A methionine sits in a loop of Microcystis mannan-binding lectin, sharing a patch of surface with an isoleucine and several acidic side chains. This lectin is our target, and a 79-residue minibinder meets the patch with its second and third helices. Every structure and binding outcome here is a computed prediction, with no assay behind it.

The target sequence: MPNFSHTCSSINYDPDSTILSAECQARDGEWLPTELRLSDHIGNIDGELQFGDQNFQETCQDCHLEFGDGEQSVWLVCTCQTMDGEWKSTQILLDSQIDNNDSQLEIG

The starting binder: DLKRIERLINDFMKKYDPSPSLKILLRKFLEKFAALKNKGAPKSKLKNVIAYSKNHSKKYPQYADFFRELFREAERLVN

Computed backbone of the complex, before any changes:
């Protein structure tokens, strides 16, 4: 089950590079830096962020992380363009598809 | 007409079983385009839906022939 926020800390996002960065726990317990470029894995379809797509940053703006209740949810929150030209606030739960595999962030 | 577009999309999905995100794109395209056409929206709104979907379809060069035909049919309905 993806749930990288449970075994990662110092979770940060750079909107210029679209890189998610963190320090994640390896199998031996060490905390090591890791990165994942979100634009390789997330796209915007009609104002909704979707995994399994790419380049969301081309039609979204004001992207940032928000941390949900219960300590263990990390959301990417953006304002994204719809097919008919409007702008919509939207979000996607990163924990739903991002996993920590031996200190490496990856799509699970 | 809209039925031709729907048939093109359904046939494509049956033949290729495309990725979930591509299925979402095609269903959203059909839904939005049909809704705007049926309510008599300005041509510019219909053209925007086509242009958005054309740009997104560039992610799938393996299906370029399908998208070319789909958007040709959609553009005929704008006029």
């Amino acid at each position: 089950m993806p749930n990288f926020s449970h075994t990662c800390s110092s979770i940060n996002y750079d909107p210029d590079s679209t890189i998610l960065s963190a320090e994640c726990q390896a199998r031996d317990g060490e905390w090591l830096p890791t990165e994942l470029r979100l634009s390789d894995h997330i796209g915007n379809i009609d104002g909704e962020l979707q995994f399994g797509d790419q380049n969301f940053q081309e039609t979204c703006q004001d992207c940032h992380l928000e941390f949900g209740d219960g300590e263990q949810s990390v959301w990417l929150v953006c304002t994204c363009q719809t097919m008919d030209g409007e702008w919509k606030s939207t979000q996607i739960l990163l924990d739903s598809q991002i996993d920590n595999n031996d200190s490496q962030l990856e799509i699970g | 007409d809209l039925k031709r577009i729907e048939r093109l999309i359904n046939d494509f999905m049956k033949k290729y079983d495309p990725s979930p995100s591509l299925k979402i794109l095609l269903r959203k395209f059909l839904e939005k385009f049909a809704a705007l056409k049926n309510k008599g929206a300005p041509k510019s709104k219909l053209k925007n839906v086509i242009a958005y979907s054309k740009n997104h379809s560039k992610k799938y060069p393996q299906y370029a022939d399908f998208f070319r035909e789909l958007f040709r049919e959609a553009e005929r309905l704008v006029n």

Each round makes replacements in the incumbent, the best design so far. Residues belong to the binder unless marked as the target's.

Round 1 tries V49A and Y52W in helix 3. V49 rests on target M83, while Y52 lies against target T82 and M83 and hydrogen-bonds to target N44, D46 and Q81. With both installed, the binder is predicted to be about equivalent, so the incumbent stays. W52 touches target N44, I45 and M83, and A49 makes only a backbone hydrogen bond. New packing may offset what is lost.

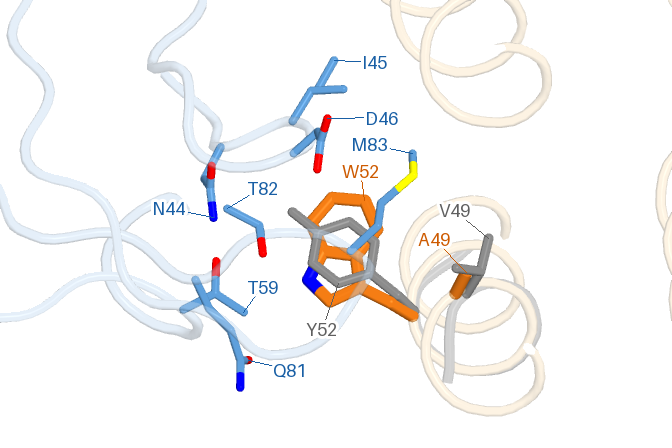
Y52W and V49A near target N44, I45 and M83, with old side chains gray, new ones orange and target residues blue. These views use one predicted model apiece and draw its polar contacts as dashes; the text goes by what most predictions agree on, which may be fewer bonds.

Round 2 tests K32L and K59M. K32, in helix 2, forms salt bridges with target D46 and D84, as helix 3's K59 does with target D53. The model suggests affinity stays about where it was, and neither is kept. L32 leans on target M83 and D84, and M59 on target Q54, so nonpolar contact may compensate for the missing charges.

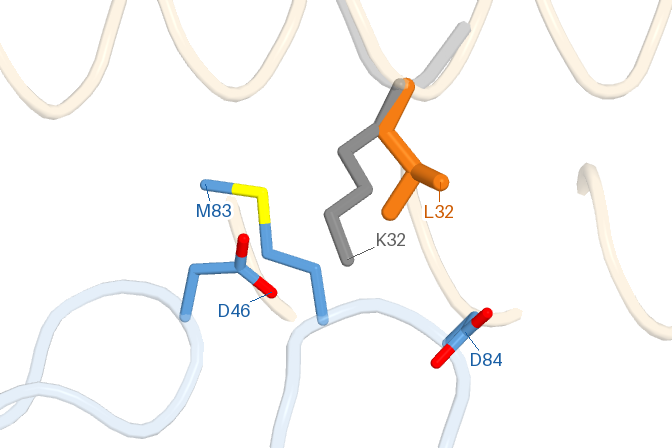
K32L beside target D46, M83 and D84.

Round 3 combines K32Q, at the same salt-bridging lysine, with K45M, at a helix 3 lysine that grazes target D84. Computed against the incumbent, the outcome is negative for binding. No reliable bound arrangement emerges. Losing positive charge near target D84 might matter, but the two effects cannot be separated.

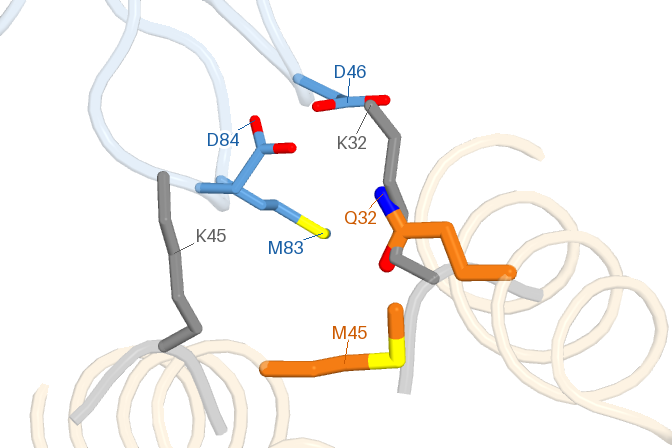
K32Q and K45M overlaid on the earlier design's pose, near target D46, M83 and D84.

Round 4 brings S21R, K45H and V49I. S21, in helix 2, hydrogen-bonds to the backbone of target G52, while K45 and V49 face target D84 and M83. With these installed, the binder is expected to be inferior. The model cannot place it with confidence, leaving no contacts to explain the decline.

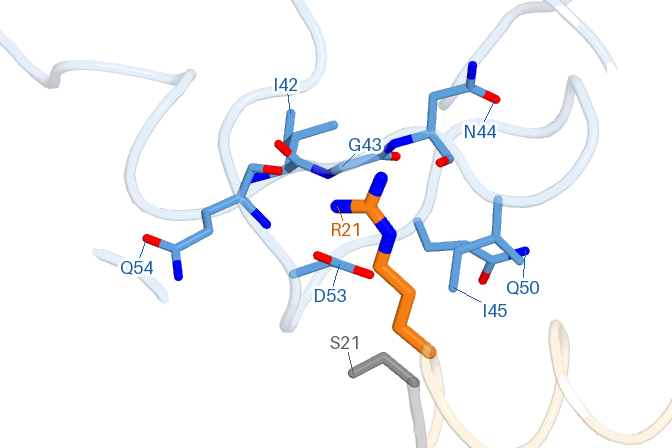
S21R superimposed on the earlier pose, near target I45, Q50 and D53.

Round 5 makes Y52F alone, removing the hydroxyl from the tyrosine that hydrogen-bonds to target N44, D46 and Q81. The model suggests affinity is far higher than before, and this becomes the incumbent. F52 nestles against target I45, T82 and M83; elsewhere, K28 reaches target I45 and K45 pairs with target E86. Burying a hydroxyl means stripping away its water, and the tyrosine's hydrogen bonds may not have repaid that cost. Tryptophan, tried only alongside V49A, is bulkier and has a polar group of its own.

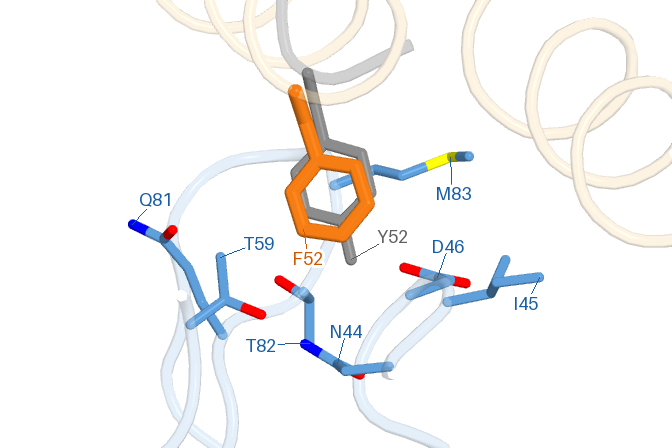
Y52F among target N44, I45, T82 and M83.

Round 6 pairs F29S with F52G. F29, in helix 2, only brushes target M83, whereas F52 sits against target I45, T82 and M83. The computed outcome is strongly negative for binding, with no dependable pose. Deleting the F52 ring probably leaves a cavity, though glycine also destabilizes helices and F29 may support the binder's fold.

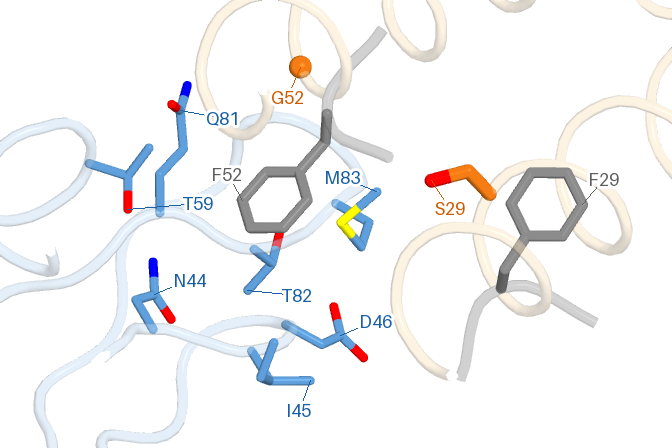
F52G and F29S laid onto the earlier pose, around target I45, T82 and M83.

Round 7 introduces L25W and N48Y. L25, in helix 2, touches target I45, and N48, in helix 3, hydrogen-bonds to the backbone of target D84. With both rings installed, the predicted binder is inferior. W25 spans target I45 and M83, and Y48 hydrogen-bonds to target Q81, but K28 loses its contact with target I45 and its salt bridge to target D46. The added bulk may displace useful neighbors.

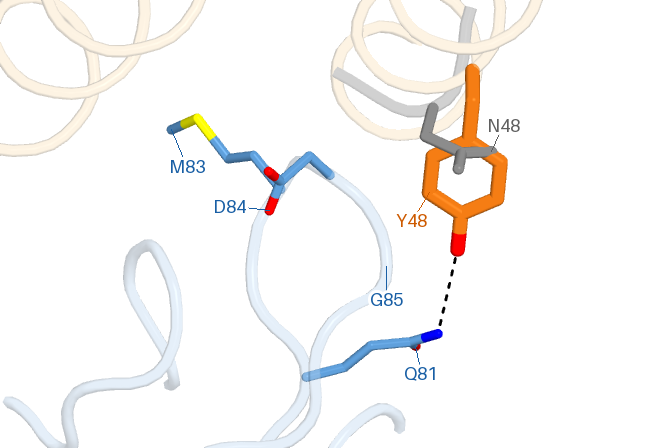
N48Y beside target Q81, M83, D84 and G85.

Round 8 tries K59R, where the lysine pairs with target D53 and contacts target Q54. Modelled affinity remains about where it was, and the incumbent stands. R59 keeps those partners and adds a salt bridge to target E58. Such pairs compete with water, which may be why an extra one earns so little.

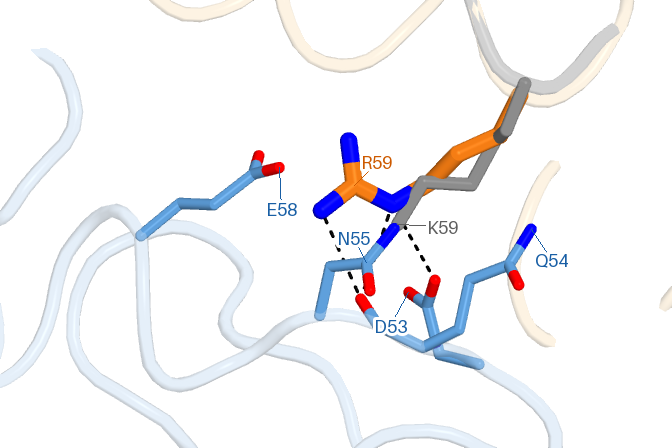
K59R near target D53, Q54 and E58.

Round 9 applies L25A and V49A. L25 lies on target I45, and V49 on target M83 and D84. Against the incumbent, computed binding falls steeply. A25 still reaches target I45, but A49 retains only its backbone hydrogen bond to target M83, and F52 loses touch with target I45. One or both original side chains probably help seat the ring.

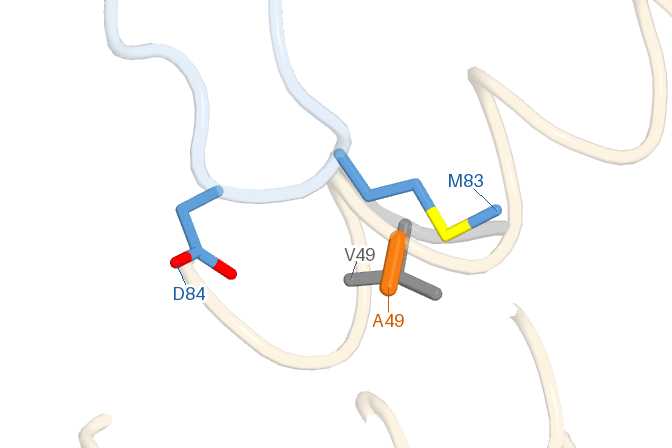
V49A next to target M83 and D84.

Round 10 tests S21I and K39S in helix 2. S21 now hydrogen-bonds to target D53, while K39 has no lasting target contact. With the pair installed, the binder is predicted to be superior, and both are carried forward. I21 spreads across target Q50, G52 and D53. That broader packing is a plausible cause, since even polar residues offer carbon surface, but an indirect contribution from K39S cannot be excluded.

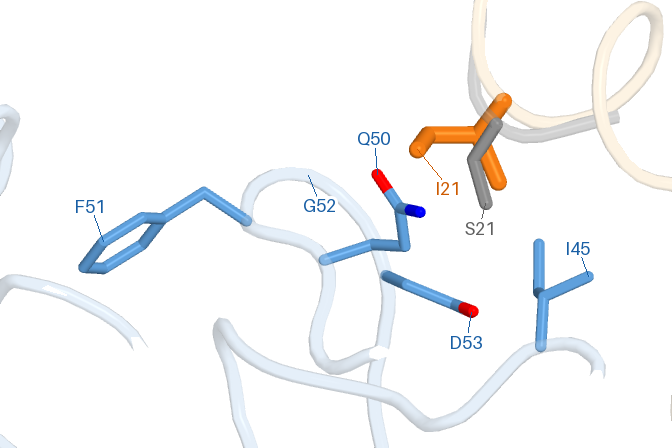
S21I alongside target Q50, G52 and D53.

Round 11 combines I21S, S53A and L77A. I21 covers target Q50, G52 and D53, S53 in helix 3 skims target M83, and L77 in helix 4 has no regular target partner. The model suggests affinity ends far lower than before. S21 contacts only target D53, and N48 loses its hydrogen bond to target D84. Reduced packing probably hurts, and shortening L77 may also loosen the fold.

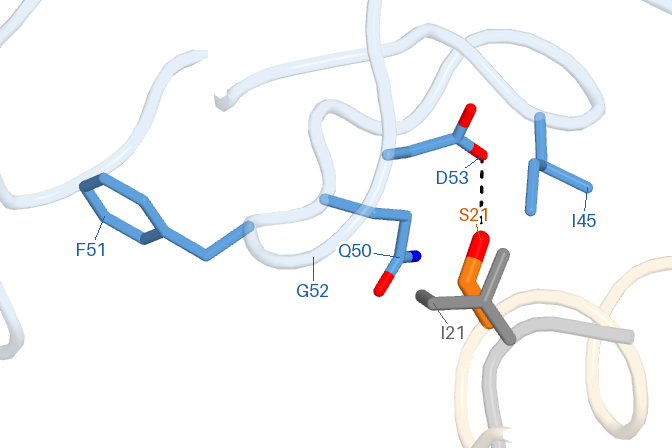
I21S facing target Q50, G52 and D53.

Round 12 makes K3R and H56K. K3, in helix 1, does not engage the target; H56, in helix 3, touches target I45 and hydrogen-bonds to the backbone of target N44. The computed outcome is flat for binding, so neither is adopted. K56 preserves the hydrogen bond and exchanges the packing for a salt bridge to target D53, apparently an even trade.

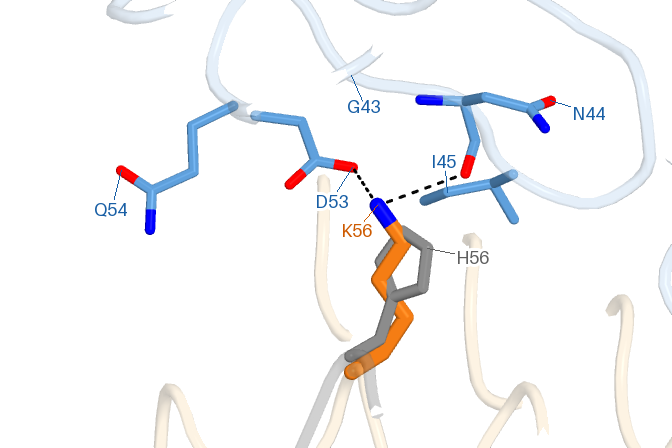
H56K near target N44, I45 and D53.

Round 13 tries I21S, F29Y and K32Q. I21 lies across target Q50, G52 and D53, F29 grazes target M83, and K32 touches that methionine while pairing with target D46. With these installed, the binder is expected to be far inferior. S21 no longer reaches target Q50, Y29 remains peripheral, and Q32 offers target D46 a hydrogen bond in place of a salt bridge. Both returns to serine have fared badly, which points toward I21 without isolating it.

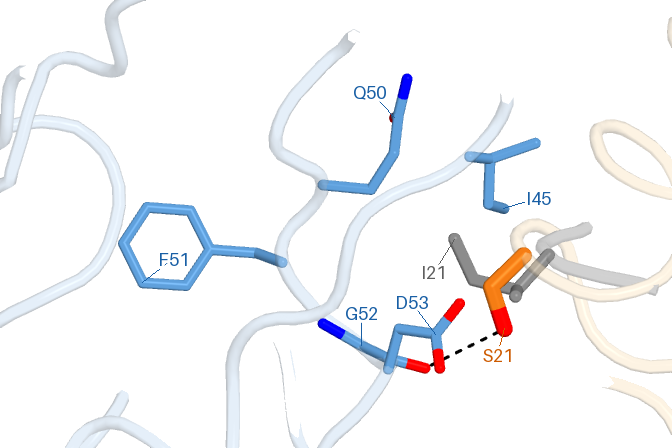
I21S with target I45, Q50, G52 and D53.

Round 14 brings together K14A, H56K and K59R. K14, in helix 1, has no persistent target contact, H56 meets target N44 and I45, and K59 meets target D53 and Q54. The model suggests affinity is higher than before, and all three enter the incumbent. K56 and R59 both form salt bridges to target D53, and they hydrogen-bond to the backbones of target N44 and G52, respectively. K32 also regains its bridge to target D84. Earlier rounds containing H56K or K59R were flat, so the two may cooperate, although K14A could contribute through alanine's preference for helices.

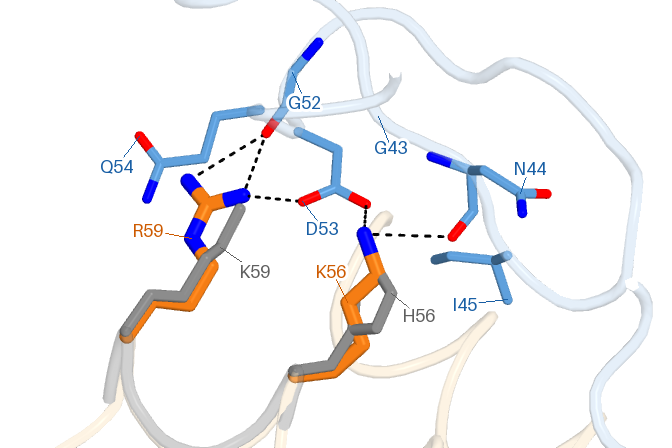
H56K and K59R around target N44, G52 and D53.

Round 15 tests K28V, K45Y and R59Y. K28, in helix 2, stretches over target I45, D46 and M83; K45 pairs with target D84 and E86, and R59 with target D53. Computed against the incumbent, binding is far weaker, and no trustworthy pose is found. Removing three positive charges opposite an acidic surface is a likely cause, perhaps compounded by valine's shorter reach.

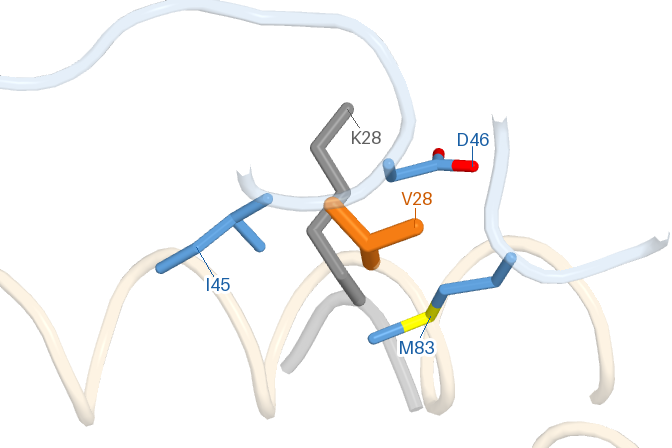
K28V overlaid on the earlier pose, beside target I45, D46 and M83.

Round 16 makes S53T, at a serine in glancing contact with target M83. With threonine installed, the binder is predicted to be about equivalent, and serine stays. T53 is just as marginal, so its extra methyl group seems to find little to hold.

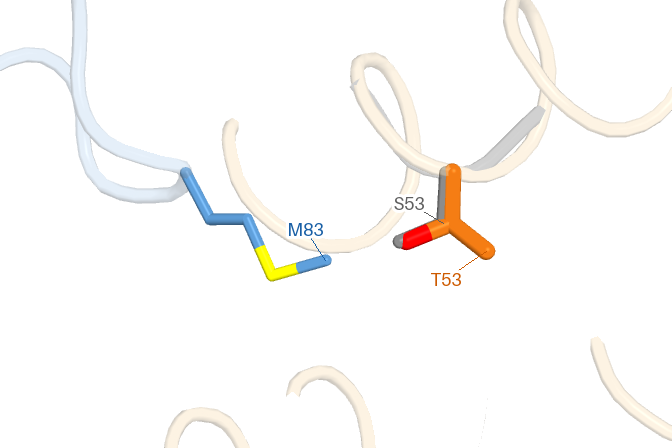
S53T near target M83.

Round 17 tries I24Q in helix 2, where isoleucine rests on target I45. The model leaves affinity roughly where it was, and the incumbent is unchanged. Q24 touches the same residue, suggesting that glutamine's carbon stem can serve here too.

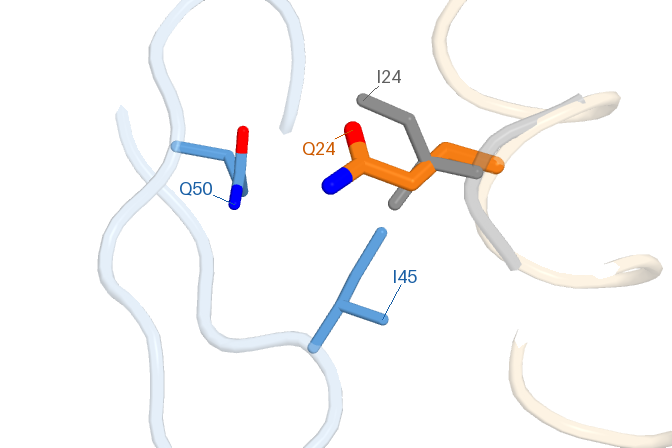
I24Q beside target I45 and Q50.

The best design overall comes from round 14. It carries K14A, S21I, K39S, Y52F, H56K and K59R, has a confidently modelled interface, and is predicted to bind far better than the start.

Its sequence: DLKRIERLINDFMAKYDPSPILKILLRKFLEKFAALKNSGAPKSKLKNVIAFSKNKSKRYPQYADFFRELFREAERLVN

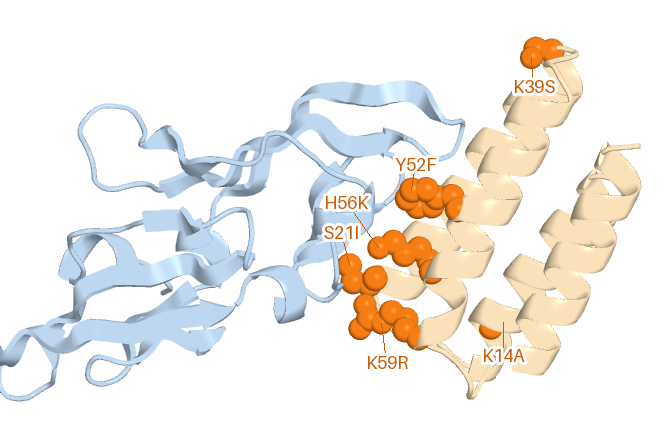
The whole final complex, with the target pale blue, the binder pale orange and side chains that differ from the start as orange spheres.

For this target, the predictions favor a fitted nonpolar center over target I45 and M83. Phenylalanine at binder position 52 has the clearest support, since Y52F alone gives a large predicted gain. Medium-sized L25 and V49 flank it, and N48 hydrogen-bonds to the target's methionine loop. Isoleucine at position 21 appears to extend the packing usefully to target Q50 and G52, though it is never tested alone.

Around that center, the predictions favor long, positive side chains: K28 across target I45, D46 and M83, K32 and K45 toward target D46, D84 and E86, and K56 with R59 at target D53. Some salt bridges can apparently be traded for packing, and positions 24 and 53 tolerate glutamine and threonine, respectively. Judging from combined replacements, the things to avoid are shrinking the central nonpolar side chains, putting large rings at both 25 and 48, returning position 21 to serine, and stripping positive charge broadly from the rim.